Interviewer: The target is a TIGR02301 family protein from Youhaiella tibetensis: MKAAWHHRIRTTVRLVTVLATVWCLPSGARAVDPLYQPQMERLAEIMGSLYFLEPLCKAGGADWRAQMEALIAADEPDEDRRQRLAGAFNSGYTSFARLYEVCTDSASEALTRLLAEAEKTARDIHSRYAE

The starting antibody Fv, with heavy (HC) and light (LC) chains each numbered sequentially, is: VH: EVKLLESGGGLVKPGGSLKLSCTASGITLNDYYMSWVRQIPEKRLEWVASIENSGTTYYPDSVAGRFTISRDNVRNILYLQMSSLRSEDTALYYCARGVPLKYWGQGTLVTVSS VL: DIVMTQAAFSNPVTLGTSASISCRSTKSILSNDPGLLMYWYLQKPGQSPQLLIYQNGNLASGVPNRFSSSGSGTDFTLRISRVEAEDVGVYYCAQITPTSATFGGGTKLEIK

Here is the predicted structure of the unmutated complex.
Amino acid sequence: MKAAWHHRIRTTVRLVTVLATVWCLPSGARAVDPLYQPQMERLAEIMGSLYFLEPLCKAGGADWRAQMEALIAADEPDEDRRQRLAGAFNSGYTSFARLYEVCTDSASEALTRLLAEAEKTARDIHSRYAE
Amino acid sequence: EVKLLESGGGLVKPGGSLKLSCTASGITLNDYYMSWVRQIPEKRLEWVASIENSGTTYYPDSVAGRFTISRDNVRNILYLQMSSLRSEDTALYYCARGVPLKYWGQGTLVTVSS
Amino acid sequence: DIVMTQAAFSNPVTLGTSASISCRSTKSILSNDPGLLMYWYLQKPGQSPQLLIYQNGNLASGVPNRFSSSGSGTDFTLRISRVEAEDVGVYYCAQITPTSATFGGGTKLEIK
Repeated sequence: MKAAWHHRIRTTVRLVTVLATVWCLPSGARAVDPLYQPQMERLAEIMGSLYFLEPLCKAGGADWRAQMEALIAADEPDEDRRQRLAGAFNSGYTSFARLYEVCTDSASEALTRLLAEAEKTARDIHSRYAE
Repeated sequence: EVKLLESGGGLVKPGGSLKLSCTASGITLNDYYMSWVRQIPEKRLEWVASIENSGTTYYPDSVAGRFTISRDNVRNILYLQMSSLRSEDTALYYCARGVPLKYWGQGTLVTVSS
Repeated sequence: DIVMTQAAFSNPVTLGTSASISCRSTKSILSNDPGLLMYWYLQKPGQSPQLLIYQNGNLASGVPNRFSSSGSGTDFTLRISRVEAEDVGVYYCAQITPTSATFGGGTKLEIK
């Protein structure tokens, strides 16, 4: 329990910390998307799915809505990008909420895979776009 | 088919207490997100409590500290304990399942009146 | 706090014509907060509320495709393309999360 709980917390903290360092240094005020926008939208979608799946499967973990809000605050997106990120989060949530009322084996498997993908996506963004 | 059945409504004086129950056939309530929502007839719906699968509870400010949602896993019953009742708490109280609230019971009427 | 505003009555409609029901929320919540999801409910006379539409216009199971939703930011619309007698009732918009729910005041659909 203690070790697994610490791994969950460290993963959550790492995701926010990694993305905060990338997003605290936005480049110039251009109208075009940052190069990382597609990966950021995927990460937002995963966080929305986790926001549904973790309570459903009685998993301890991060407050994924609070993590998403922190990510947006660190990224400081314009309104169009903000709406796409929030929309991706909400789409990720809704896609699972429509399908699952209880934590089936497939829901539990999705939770495990999405936690791993979230960590990978956050690290990929950090390693490719933070210097 | 899942059927949710509320009970325990009635007439109570201001400052009084009442405990509502919700039962369901064919499911274990502990596995589900469960909520209480109230409605004054032909008026708006107002959410008043939720309990998630893990047991964590949530309340709006209007009832926080006065209402408590809980479950009895042995008897498979969801409860709403209401205390310090006010006339504004008069409503039909629904038990609902899911996020979003997908399945609703028929409601039980609570009247708070001197 | 989130406020959801609906007109209490729609304009009465003739059976077979279309109807629109509007919902507006306070700007600061829908535009700026992930996880504040919009839903539509119908309460038919003498019945409990029933879910019609999930966020992004996804119909609940058993809801006919003549129901649709649109909108962005703070303004949302439910449309019924061919109103039938069984569509009579009160329509509620709602913002629902795992930790809270807020309903609009409801709009009563009336048939001429």

Designer: Every structure and binding effect here is a computed prediction, presumably reasonable but not measured.

Interviewer: The start has no reliable pose to show contacts. Do serine in place of HC Asn30 and proline in place of HC Asn53 weaken binding?

Designer: No, they strengthen predicted binding, and this mutant becomes the parent. Pro53 rests against target Lys58, which Ser30 grazes. Proline may stiffen CDR-H2, though neither mutation is tested alone.

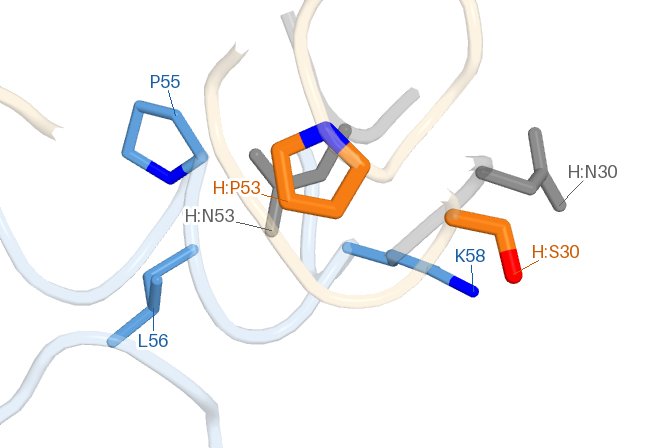
HC Pro53 and Ser30 are shown with target Pro55, Leu56 and Lys58, with old side chains gray, new ones orange and the target blue. Here and below, any dashes link polar atoms that lie close in one sampled model; a bond that most other predictions lack is treated as absent in the text.

Interviewer: LC Pro34 touches target Met68, Ile72, Ala86 and Phe89, while LC Pro98 meets target Tyr51 and Tyr93. Would leucine in place of each make binding worse or better?

Designer: Far worse, by prediction, with no dependable pose. Leucine keeps the nonpolar character, so lost rigidity or added bulk in either loop may be responsible.

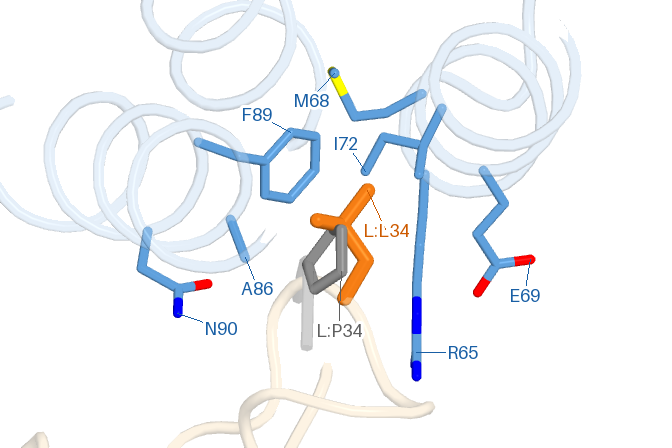
Leucine replaces LC Pro34, shown with target Arg65, Met68, Glu69, Ile72, Ala86, Phe89 and Asn90.

Interviewer: What is your verdict on phenylalanine in place of LC Tyr54 and arginine in place of LC Asn58? Both originals contact target Arg98, and the tyrosine also meets target Thr94.

Designer: Unfavourable; modelled binding goes down. Phe54 keeps Arg98 but loses Thr94, and Arg58 presses a positive charge against Arg98. The missing hydroxyl, repulsion or both could explain it.

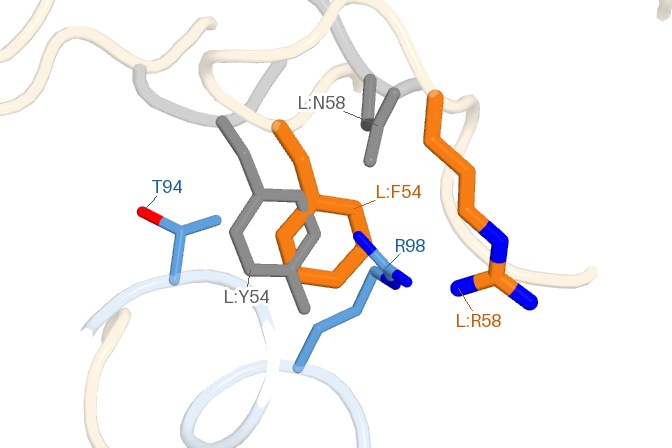
LC Phe54 and Arg58 are shown with target Thr94 and Arg98.

Interviewer: Take leucine in place of HC Asp31, which contacts target Val102, with valine in place of LC Pro34 and tyrosine in place of LC Pro98, those same packing prolines. Mutant and parent bind about equally: true or false?

Designer: False; predicted binding is far worse, and the pose is uncertain. Replacing both prolines is again suspect, but Asp31 may also matter.

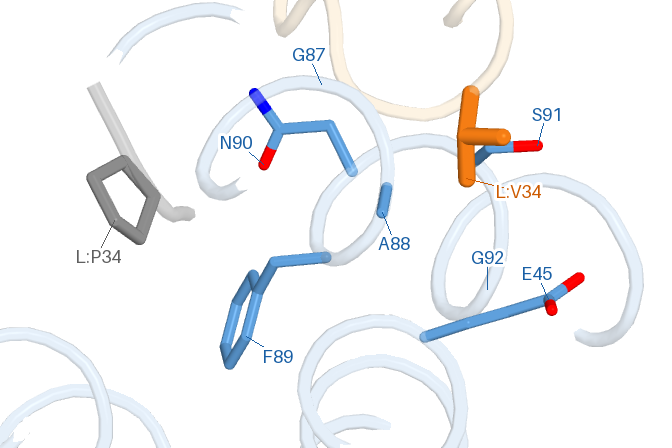
LC Val34, overlaid on the parent's pose, is shown with target Glu45, Gly87, Ala88, Phe89, Asn90, Ser91 and Gly92.

Interviewer: Do isoleucine in place of LC Leu30 and phenylalanine in place of LC Tyr39 weaken binding? The originals only brush target Arg82 and Tyr93, respectively.

Designer: Yes, they are predicted to, leaving no trustworthy pose. Such faint contacts don't explain it; perhaps these residues support CDR-L1's shape.

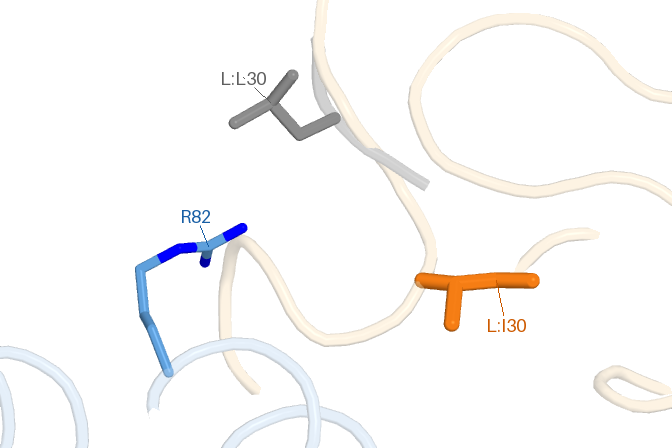
LC Ile30, overlaid on the parent's pose, is shown with target Arg82.

Interviewer: Would arginine in place of HC Asp31, against target Val102, and aspartate in place of HC Tyr103, against target Glu101, make binding worse or better?

Designer: Computed binding is much worse, and the antibody has no convincing placement. Asp103 might repel Glu101, or position 31 might need its acid.

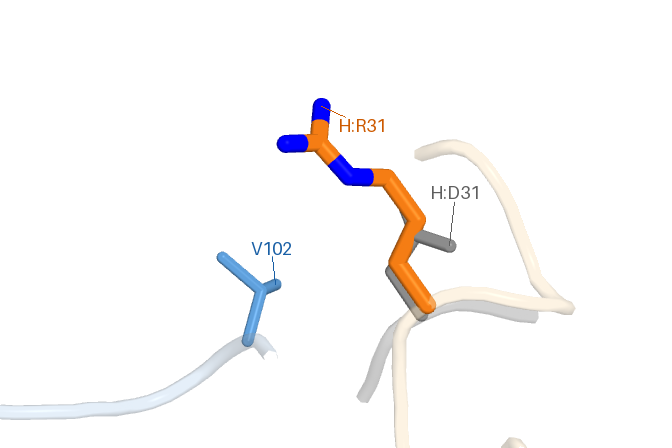
Arginine replaces HC Asp31, shown with target Val102.

Interviewer: How do you judge histidine in place of HC Arg97 and aspartate in place of HC Lys102? The arginine forms a salt bridge with target Glu101, and the lysine skims target Arg98 and Glu101.

Designer: Unfavourable; expected binding falls sharply, with no clear pose. Removing positive charge and adding an acid near Glu101 probably spoils the charge match.

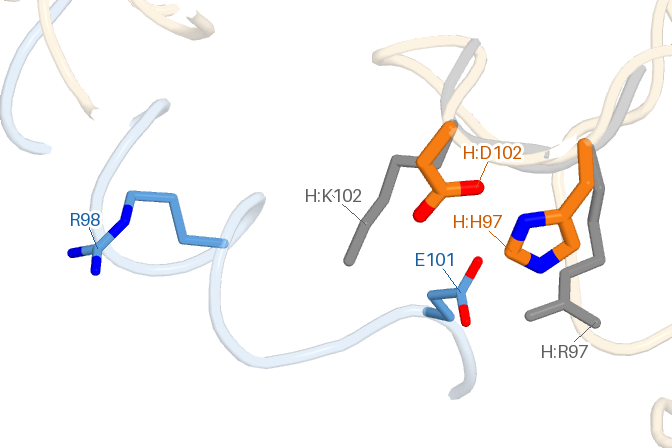
HC His97 and Asp102, overlaid on the parent's pose, are shown with target Arg98 and Glu101.

Interviewer: Take leucine in place of HC Glu52, asparagine in place of HC Ser54 and leucine in place of LC Pro34. The HC originals graze target Pro55 and Lys58, respectively, and the proline sits on the target's Met68 patch. Binding stays about equal: true or false?

Designer: False; this mutant is predicted to bind far better and becomes the parent. Leu52 and Asn54 both lie against Pro55, with Asn54 adding a backbone-to-backbone hydrogen bond. Leu34 contacts target Arg65, Met68, Glu69, Ala86 and Phe89, and its backbone hydrogen-bonds to Arg65.

Elsewhere, HC Asp31 gains a salt bridge with target Lys58, and HC Tyr33 meets target Phe52 and hydrogen-bonds to its backbone. LC Leu37 loses target Asn90, and LC Asn58 loses target Arg98. Leucine plausibly suits nonpolar Pro55 better than glutamate does, but no single mutation can take the credit.

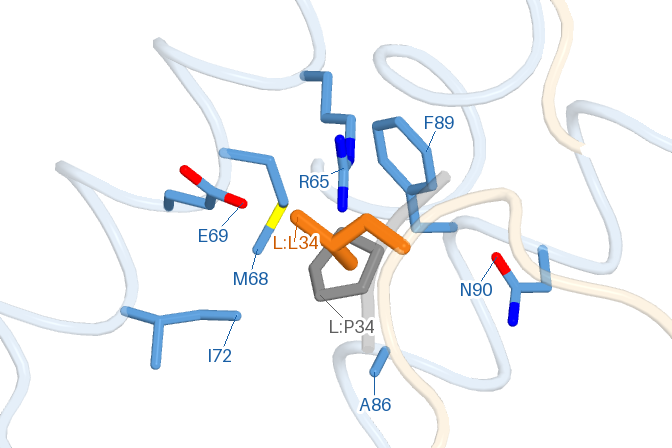
Leucine replaces LC Pro34, shown with target Arg65, Met68, Glu69, Ile72, Ala86, Phe89 and Asn90.

Interviewer: Does histidine in place of HC Pro100, which has no consistent target contact, weaken binding?

Designer: No, it strengthens modelled binding and is carried forward. His100 nestles against target Ala97 and hydrogen-bonds to its backbone, a bond proline cannot donate and a likely reason for the gain. HC Asp31, HC Val99 and LC Asn58 also pick up contacts with target Val102, Phe52 and Arg98, respectively.

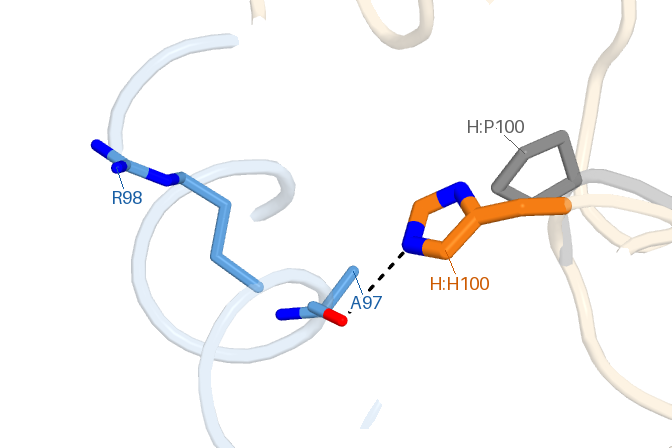
Histidine replaces HC Pro100, shown with target Ala97 and Arg98.

Interviewer: Would tyrosine in place of LC Asp33, which just reaches target Asn90, make binding worse or better?

Designer: Far worse, in the prediction. Tyr33 finds no lasting partner, and LC Asn58 loses target Arg98. Those contacts hardly explain so large a drop; the ring may disturb CDR-L1.

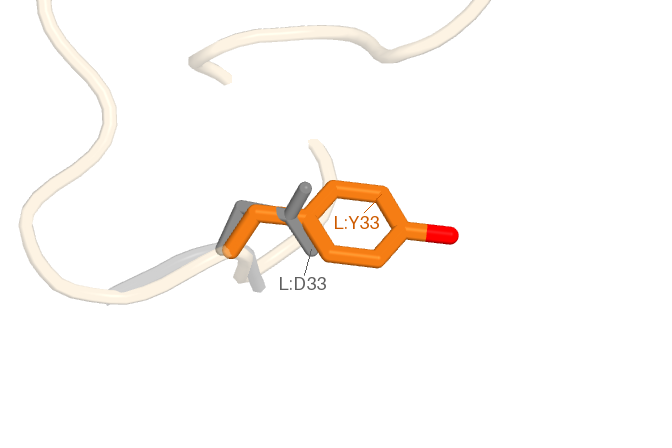
Tyrosine replaces LC Asp33, with no target residue near enough to draw.

Interviewer: What is your verdict on alanine in place of HC Pro53, glutamate in place of LC Asn32 and leucine in place of LC Pro98? Pro53 contacts target Pro55, Leu56 and Lys58, Asn32 brushes target Arg82, and Pro98 meets target Tyr51 and Tyr93.

Designer: Unfavourable; computed binding drops steeply. Ala53 keeps only Leu56, Glu32 has no stable contact, and Leu98 retains both tyrosines. LC Asp33 gains a salt bridge with target Arg82 and a hydrogen bond to target Asn90, while LC Asn58 loses target Arg98. Thinner packing at HC 53 may contribute, though the effects cannot be separated.

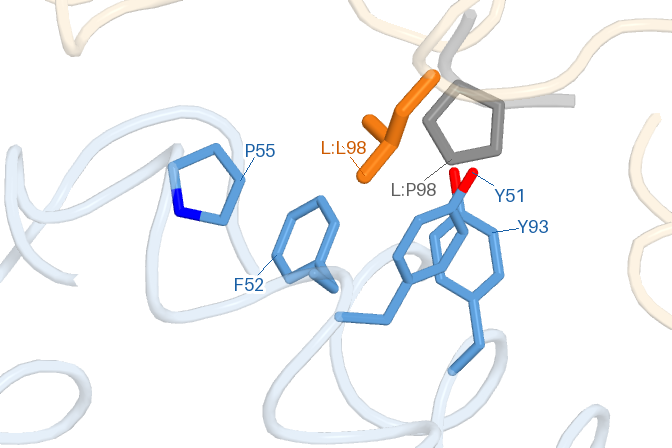
Leucine replaces LC Pro98, shown with target Tyr51, Phe52, Pro55 and Tyr93.

Interviewer: With only aspartate in place of LC Pro98, against those target tyrosines, binding matches the parent's: true or false?

Designer: False; it is predicted to be worse. Asp98 keeps both tyrosines, hydrogen-bonds to Tyr51 and forms a salt bridge with target Arg65. HC Ser30 and LC Gln55 gain contacts too. However, HC Tyr33 loses its hold on target Phe52 and Leu56, which may outweigh those additions.

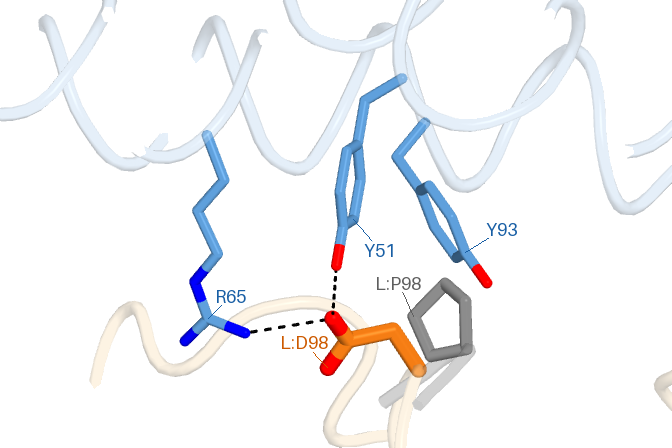
Aspartate replaces LC Pro98, shown with target Tyr51, Arg65 and Tyr93.

Interviewer: Does glycine in place of HC Tyr33 weaken binding? The tyrosine lies against target Phe52 and Leu56 and hydrogen-bonds to Phe52's backbone.

Designer: Yes, modelled binding weakens greatly. Gly33 makes no persistent contact. HC Asp31 loses target Val102 and LC Asn58 loses target Arg98, although HC Ser30's backbone bonds to target Lys58. The tyrosine's ring and hydroxyl probably serve as an anchor.

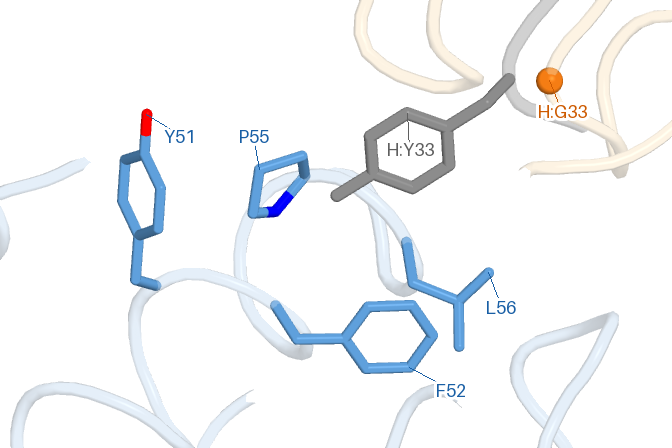
Glycine replaces HC Tyr33, shown with target Tyr51, Phe52, Pro55 and Leu56.

Interviewer: LC Gln55 contacts target Thr94, and LC Thr99 grazes target Tyr51. Would tryptophan in place of each make binding worse or better?

Designer: Expected binding is far worse. Trp55 covers target Thr94, Ala97 and Arg98, and Trp99 meets target Tyr51 and Arg65. But HC His100 loses its bond and packing with Ala97, and HC Pro53 loses target Pro55. The added bulk may displace more useful contacts.

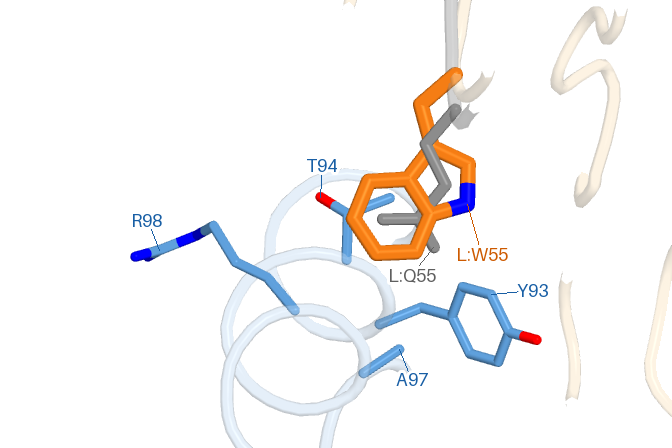
Tryptophan replaces LC Gln55, shown with target Tyr93, Thr94, Ala97 and Arg98.

Interviewer: Which design is best overall?

Designer: The one carrying HC Ser30, Leu52, Pro53, Asn54 and His100 with LC Leu34. It has a confidently modelled interface and is predicted to bind far better than the start: VH: EVKLLESGGGLVKPGGSLKLSCTASGITLSDYYMSWVRQIPEKRLEWVASILPNGTTYYPDSVAGRFTISRDNVRNILYLQMSSLRSEDTALYYCARGVHLKYWGQGTLVTVSS VL: DIVMTQAAFSNPVTLGTSASISCRSTKSILSNDLGLLMYWYLQKPGQSPQLLIYQNGNLASGVPNRFSSSGSGTDFTLRISRVEAEDVGVYYCAQITPTSATFGGGTKLEIK

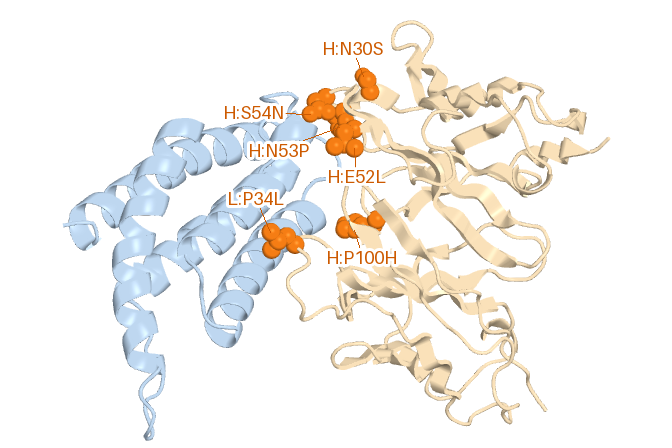
The final complex is shown with the target pale blue, the binder pale orange and mutated side chains as orange spheres.

Interviewer: What does this target want from a binder?

Designer: The predictions favour nonpolar packing backed by hydrogen bonds to the target's backbone: aromatic HC Tyr33 on target Phe52 and Leu56; HC Leu52, Pro53 and Asn54 around target Pro55; and a donor, HC His100, at target Ala97. Opposite charges pair HC Asp31 with target Lys58 and HC Arg97 with target Glu101. Nonpolar LC Leu34 suits target Met68 and Phe89, and compact LC Pro98 suits target Tyr51 and Tyr93.

They disfavour stripping HC Tyr33, replacing LC Pro98 or putting tyrosine at LC 33. Combined mutants also caution against breaking those charge pairs, adding positive charge beside target Arg98, or placing tryptophans at LC 55 and 99. New contacts appear to be a poor trade when they cost an existing anchor.